The target was a bacterial M48 family metallopeptidase.

Target sequence: MEPAYTVRRSARARHVRLRMERDGELVVVLPEGVGEEHAERAVRELGPWVAARRRRLAEAERVLAVEPGTAPFLDERLPIRPEEGRRRVHRRGDELLVPAGPDAAAALERWYRRQARAEGQARLAEAAAALGVSHGPVSIRDQRSRWGSCASSGAISLNWRLVLAPSQVFGYVCWHEACHLVVPDHSPRFWALLESHLPGYREPRQWLRLYGTALSLPPPGP

Starting minibinder: MSKDLSELNKDEKLAMLKILLNAIDDEADDPDFDYEEAMEELMDDIILMVGEENEEEIKYLFNELRDYLKENGKNKLAEALEKVYDRYLS

This is the structural model for those sequences.
């Protein structure tokens, strides 16, 4: 049985294309002049793929779910408290004070980026010290599926969305990048070094592969 | 009920991946197209089809898709796929 889908035509498309929307809706994009029988064929041929992608989306939603009105931060879940007149997000104890109004999402992202920098700098300093090296400047990025990098200069980048993941996942990425200060490639020597400091590293690595691309800014209010 | 991915043989998985790859190739003429990001998505689909633990089958599918891209003159996509695969092995 073929999954349900909608059809959209594109003047620029040269091939039939399947797109899965964030809500699991399947859209088939057809080139102009191509009959709808080609959409049916593509959906039939990709049926197992569609089913698997939907299962992964549902699992990611379940794993990443938080109560409405809360913000994930590493292993913590922080209640969000909107306040009129506030411009910046501020953490007060176990809760986040957030602007009331249309700028709240941008303010929350800036807060997350500040946390990512602080956590990253602390964790990278610890890893570098354990490795007997130093690291260069830390920058915060927002790339879809790349979580970190280490340049030959020792400059390190981290994706801010890592603070939406469990603490051990953030730690894994920091250790991974710090190990590049010693071993710049991914040879067996690199993995042996990483494992000697983080023997369970495969679990957080798999977590990122399964759920990382689904990490997104939570709604800034209830 | 359609076949589960675990029931597909390697030729069937490869055929599905080529369909997905051809759709990606359509987007490559867009000036905002990000080759590495697109190949990350393809790599995710390879892993989805065989499971992360099956490294030999992942390597097989990667090699076939890289060669397919080269045979069709899609060298920028092939280079991006190689770069993404190297990061995956890491």

All structures and binding outcomes here were computational predictions, and none was measured.

The first mutant combined the binder changes Asn22→Thr and Asp44→Glu, which tended to leave predicted binding alone. In helix 1, Thr22 lay against target His15 as Asn22 had. In helix 2, Glu44 traded a faint contact with target Arg56 for one with Thr213. Binder Glu55 gained salt bridges to target Arg205 and Arg209, but the starting design remained the parent sequence.

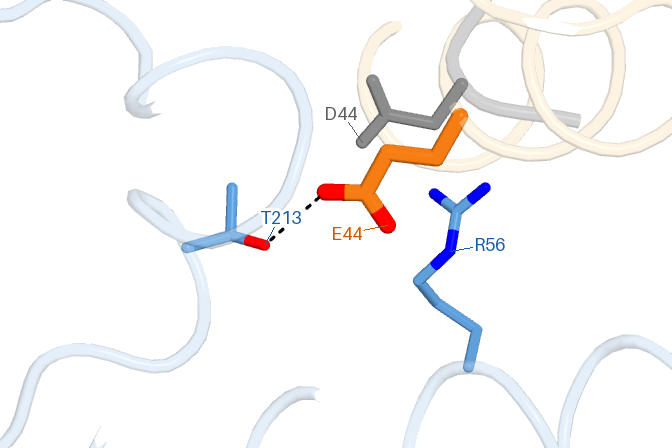
Asp44→Glu near target Arg56 and Thr213, with the old side chain gray, the new one orange and target residues blue. The close-ups each come from a single predicted structure, whose polar contacts are dashed; the text counts only contacts that most of the models share.

Glu52→Tyr with Arg87→Glu strengthened predicted binding. Loop residue Tyr52 still rested on target Gln206 and Arg209, though without the glutamate's hydrogen bond and salt bridge. In helix 4, Arg87 had sat near the like-charged target Arg146, whereas Glu87 lay against target His186. Relief of that repulsion may have helped, but neither change was tested alone. Both entered the parent sequence.

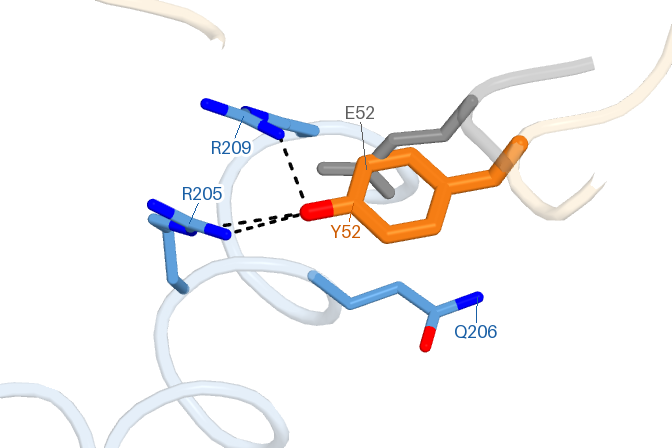
Glu52→Tyr with target Arg205, Gln206 and Arg209.

The outcome of Ser2→Lys, Leu20→Phe, Asp26→Glu and Tyr52→Lys was a large predicted loss of binding. No reliable pose emerged. In the parent sequence, Ser2 had touched target Gly47 and Pro48, and Leu20 had met target Leu46 and Trp49. Asp26 had hydrogen-bonded to the backbone of target Arg14 and His15 and paired with Arg14's charge, an arrangement a longer side chain might upset. Lys52 also risked repelling target Arg209. All four changes were dropped.

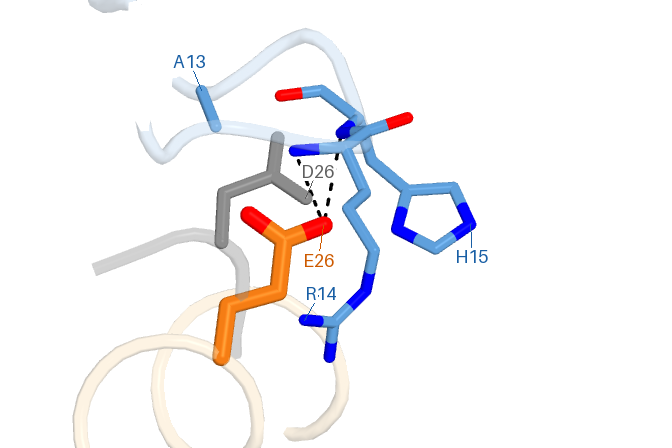
Asp26→Glu with target Ala13, Arg14 and His15.

In silico, Asp4→Glu with Met49→Arg sharply lowered affinity and left the pose uncertain. Asp4 had formed a salt bridge with target Arg55, which glutamate could in principle keep. Met49, in helix 2, had covered target Trp49, so putting a positive charge on this greasy patch seemed the likelier problem. Neither change was kept.

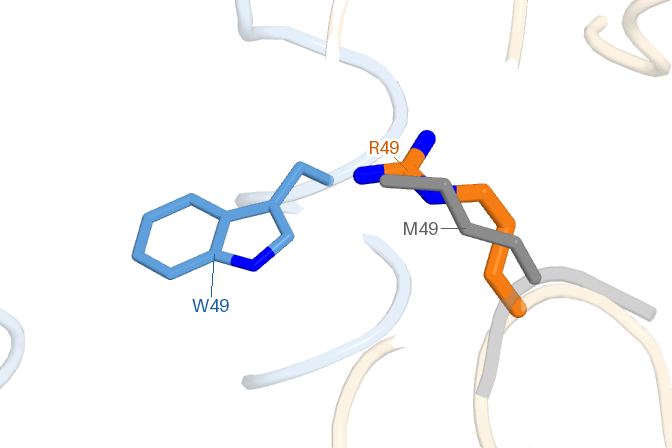
Met49→Arg beside target Trp49, with the mutant laid onto the earlier design's pose.

For Ala23→Gly, the predicted effect on binding was favorable. Ala23, in helix 1, had pressed against target Arg17, while Gly23 only grazed target His15 and Arg17. The contacts did not explain the gain, though losing the methyl group may have let the helix settle more comfortably. Gly23 joined the parent sequence.

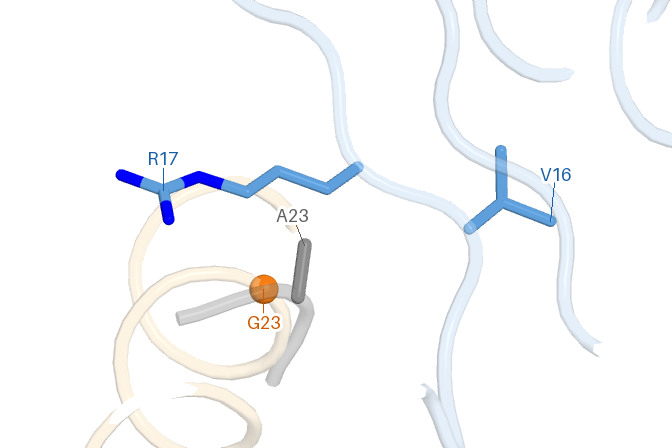
Ala23→Gly with target Val16 and Arg17.

Next came Ile19→Asn, Asp45→Trp, Glu87→Tyr and Ser90→Met, which greatly worsened predicted binding. Asn19 lost the isoleucine's packing on target Glu45 and Leu46. Trp45 still touched target Trp49 but gave up the aspartate's hydrogen bond to it and salt bridge to Arg53. The pose shifted: Tyr87 left target His186 for Arg146, and Met90 left target Trp191 for Trp147, Val173 and His176. Binder Leu8 and Met16 also came off target Pro48. The new contacts apparently could not replace the old, and the mutant was discarded.

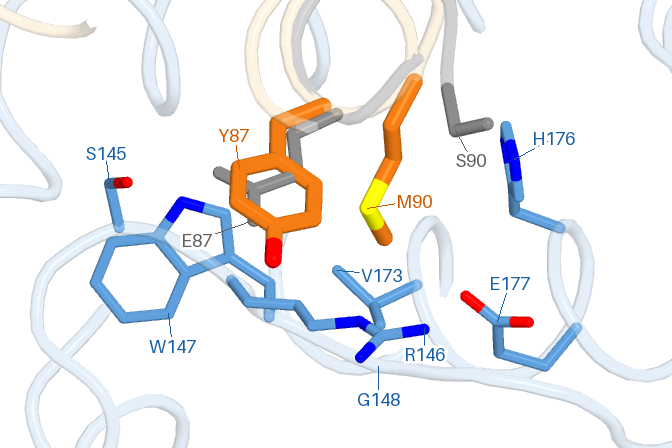
Ser90→Met and Glu87→Tyr near target Arg146, Trp147, Val173 and His176, with the old binder laid onto the new pose.

Asp30→Asn with Ser90→His left predicted binding essentially unchanged. The neutral loop residue Asn30 lost a salt bridge to target Arg12. At the binder's C-terminus, His90 gave up a hydrogen bond to target Trp191 but kept the packing, and made backbone hydrogen bonds with target Tyr201 and Arg202. Neither lost bond appeared essential. The parent sequence stood.

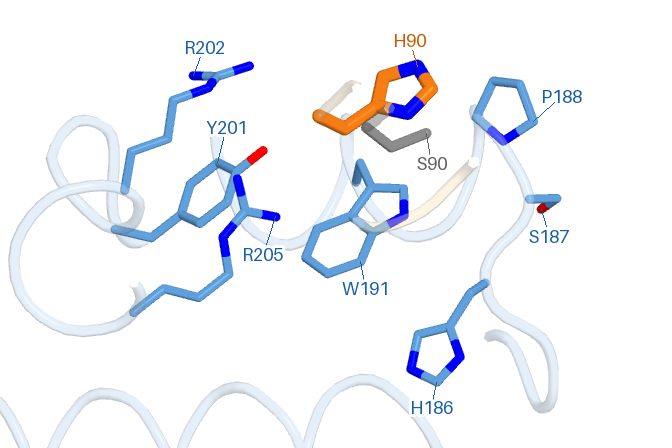
Ser90→His with target Trp191, Tyr201 and Arg202.

The outcome of Leu5→Ile with Glu37→Lys was no real difference in predicted binding. Ile5, in the N-terminal loop, covered target Pro48 and Ala52 just as leucine had. In helix 2, Glu37 had lain against target Arg146, while Lys37 sat near the like-charged target Arg144. Salt bridges from binder Asp34 and Asp44 also disappeared, so the contacts did not explain the tolerance. Neither change was retained.

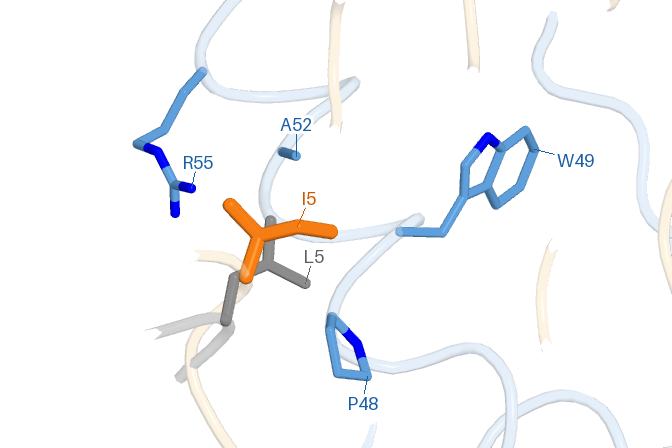
Leu5→Ile with target Pro48, Trp49, Ala52 and Arg55.

In silico, Asp45→Leu with Leu48→Ala cut affinity severely, and no dependable pose was found. Both sites lay in helix 2. Leucine could not reproduce Asp45's polar bonds to target Trp49 and Arg53, and alanine offered much less surface than Leu48 had laid on target Ala52, Arg53 and Arg56. Either loss could have been responsible, and the pair was rejected.

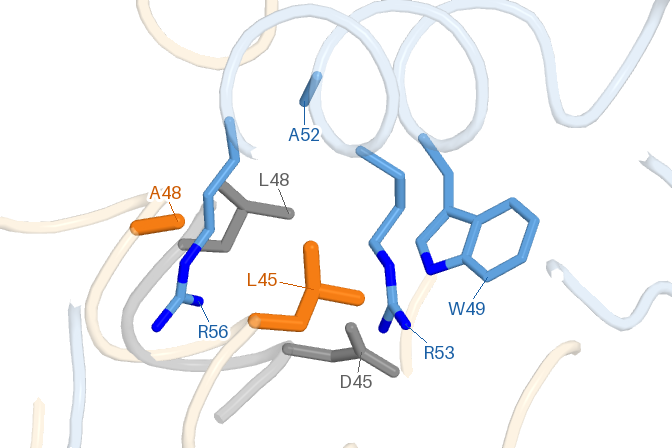
Leu48→Ala and Asp45→Leu with target Trp49, Ala52, Arg53 and Arg56.

For Gly23→Tyr, Asp29→Trp, Pro31→Gln and Asp34→Glu, the predicted effect was strongly unfavorable, with no trustworthy pose. Tyrosine may have been too bulky beside target His15 and Arg17, consistent with glycine outdoing alanine there. In the following loop, Trp29 removed the charge that had paired with target Arg14, and Glu34 lengthened the partner of target Arg146. Pro31 had made no lasting target contact. None of the four was kept.

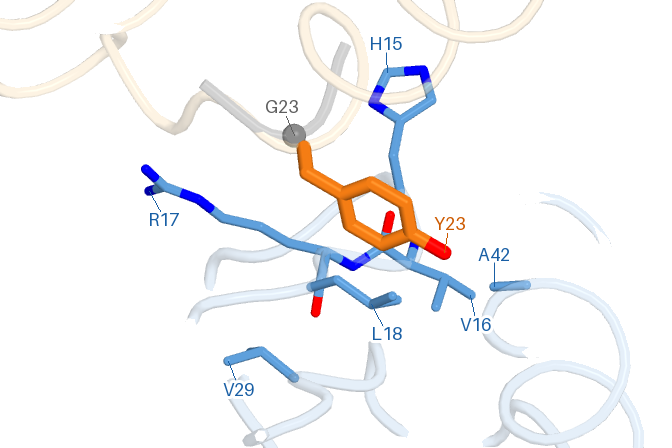
Gly23→Tyr near target His15, Val16 and Arg17, with the mutant laid onto the earlier design's pose.

Another mutant carried Leu5→Met and Asp30→Asn, which tended to leave predicted binding where it was. Met5 held target Pro48 but lost Ala52, and Asn30 again gave up the salt bridge to target Arg12. Position 5 seemed to accept several hydrophobic shapes. The parent sequence stayed the same.

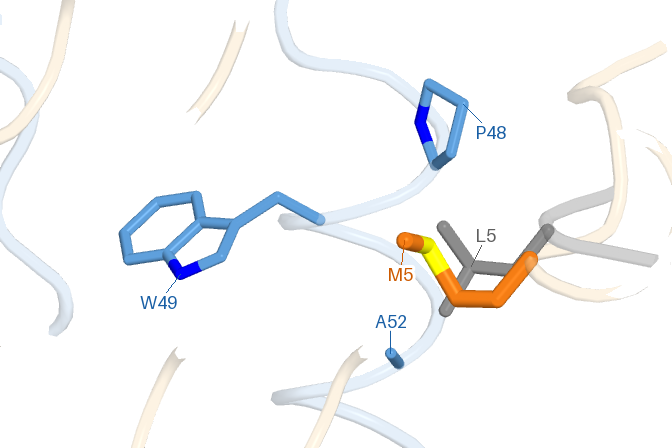
Leu5→Met with target Pro48, Trp49 and Ala52.

Glu37→Tyr weakened predicted binding. Glutamate had lain along target Arg146, whereas the tyrosine leaned on target Arg144. Since lysine had been tolerated here alongside Ile5, lost negative charge was an incomplete explanation; a rigid ring may have suited this polar loop of the target less well than a flexible chain. Glu37 stayed.

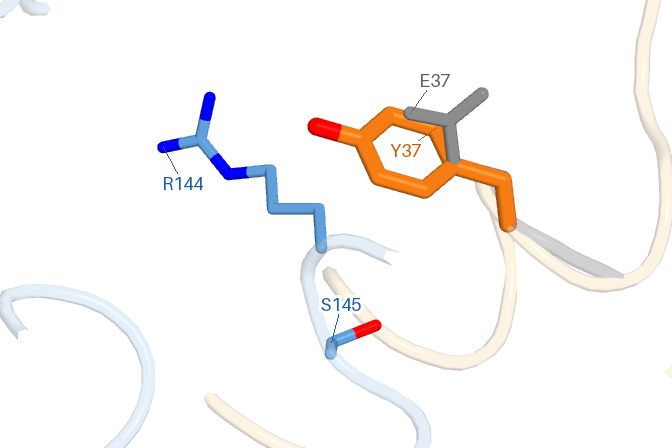
Glu37→Tyr near target Arg144 and Ser145, with the old binder laid onto the new pose.

The outcome of Leu5→Lys, Asp29→Gln, Glu40→Met and Leu48→Phe was a steep fall in predicted binding. Lys5 only brushed target Pro48, and Gln29 lost the salt bridge to target Arg14. Met40 moved from the edge of target Ser145 onto Arg209, while Phe48 exchanged target Arg53 for Leu210. Binder Met49 also lost its contact with target Trp49. Eroded hydrophobic packing and charge pairing may both have contributed, and the mutant was set aside.

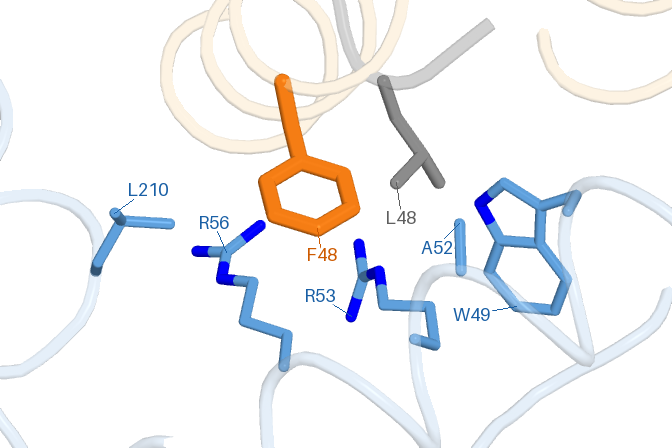
Leu48→Phe with target Trp49, Ala52, Arg53, Arg56 and Leu210.

In silico, Asp30→Asn, Met49→Ile, Tyr52→Glu and Lys83→Glu raised affinity. Restoring Glu52 recovered the hydrogen bond to target Gln206 and the salt bridge to Arg209, while Ile49 maintained the packing on target Trp49. Asn30 only skimmed target Arg12, and position 83 in helix 4 had no steady target contact before or after. Binder Glu41 and Asp44 gained salt bridges to target Arg144 and Arg209, respectively. Better charge matching was a plausible cause, though no single change could be credited. All four passed into the parent sequence.

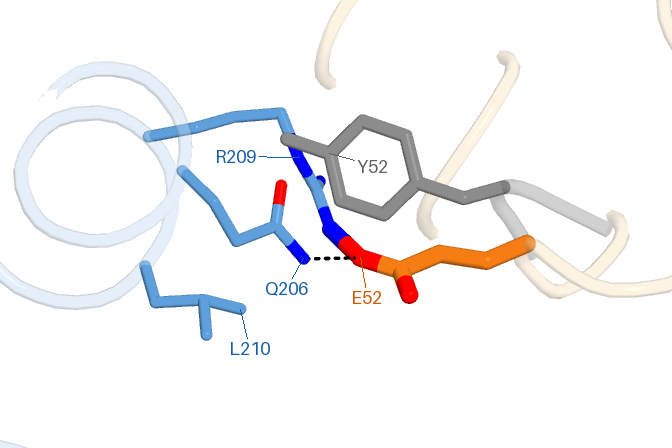
Tyr52→Glu with target Gln206, Arg209 and Leu210.

For Ser2→Met, the predicted effect on binding was negligible. Near the N-terminus, serine had hardly reached target Gly47, while methionine lay across Gly47 and Pro48. Any benefit may have been offset by the loss of binder Glu41's salt bridge to target Arg144. Ser2 was retained.

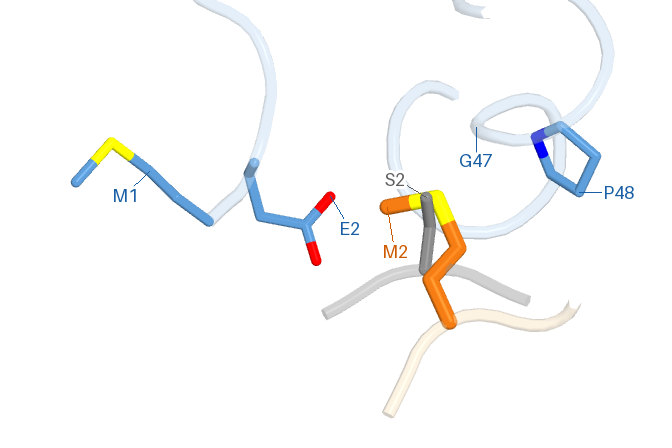
Ser2→Met with target Gly47 and Pro48.

Asp4→Glu with Ser90→His tended to leave predicted binding alone. Glu4 turned a faint contact with target Arg55 into a salt bridge. His90 again lost the hydrogen bond to target Trp191, but added a backbone one with Arg205. Binder Asp44 and Glu87 lost their respective polar bonds to target Arg209 and His186, so gains and losses may have cancelled. Neither change was adopted.

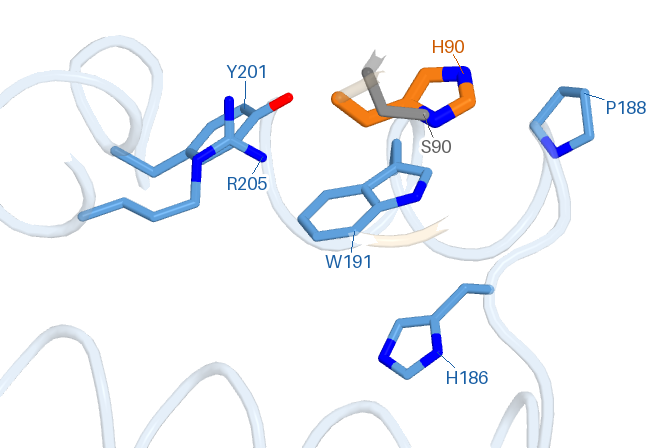
Ser90→His with target His186, Trp191, Tyr201 and Arg205.

The best design overall carried Ala23→Gly, Asp30→Asn, Met49→Ile, Lys83→Glu and Arg87→Glu. Its predicted binding was far better than the starting design's, and its interface was modelled with confidence.

Final sequence: MSKDLSELNKDEKLAMLKILLNGIDDEADNPDFDYEEAMEELMDDIILIVGEENEEEIKYLFNELRDYLKENGKNKLAEALEEVYDEYLS

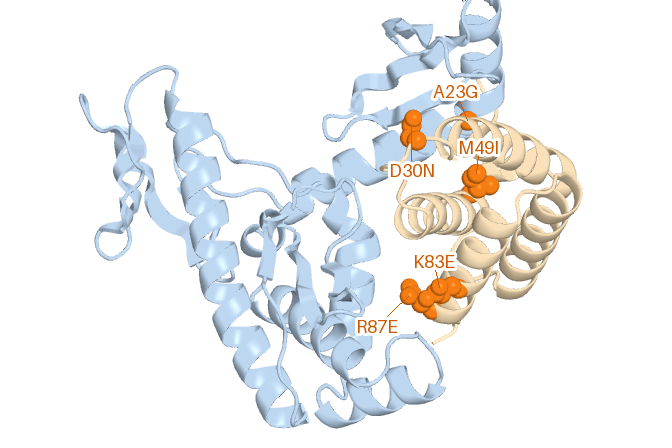
The final complex, with the target pale blue, the binder pale orange and side chains that differ from the start as orange spheres.

Overall, the predictions favored a hydrophobic patch surrounded by acidic side chains. Binder positions 5, 8, 16, 19, 20, 48 and 49 suited aliphatic residues or methionine, covering the target helix around Leu46, Pro48, Trp49 and Ala52. Binder Asp26 and Asp29 engaged target Arg14, Glu27 met Arg17, and Asp45 bridged target Trp49 and Arg53. Binder acids at 34, 37 and 41 faced the target's Arg144–Arg146 loop, while those at 44 and 52 reached target Arg209. Binder Glu87 and a serine or histidine at 90 sat by target His186 and Trp191. Glycine was favored at binder position 23, whereas 2 and 30 were forgiving.

The predictions argued against tyrosine at binder position 37. Less certainly, because these changes came in groups, they also disfavored bulk at 23, charged or polar residues in the hydrophobic patch, replacing Leu48, and disturbing the aspartates at 26, 29 and 45.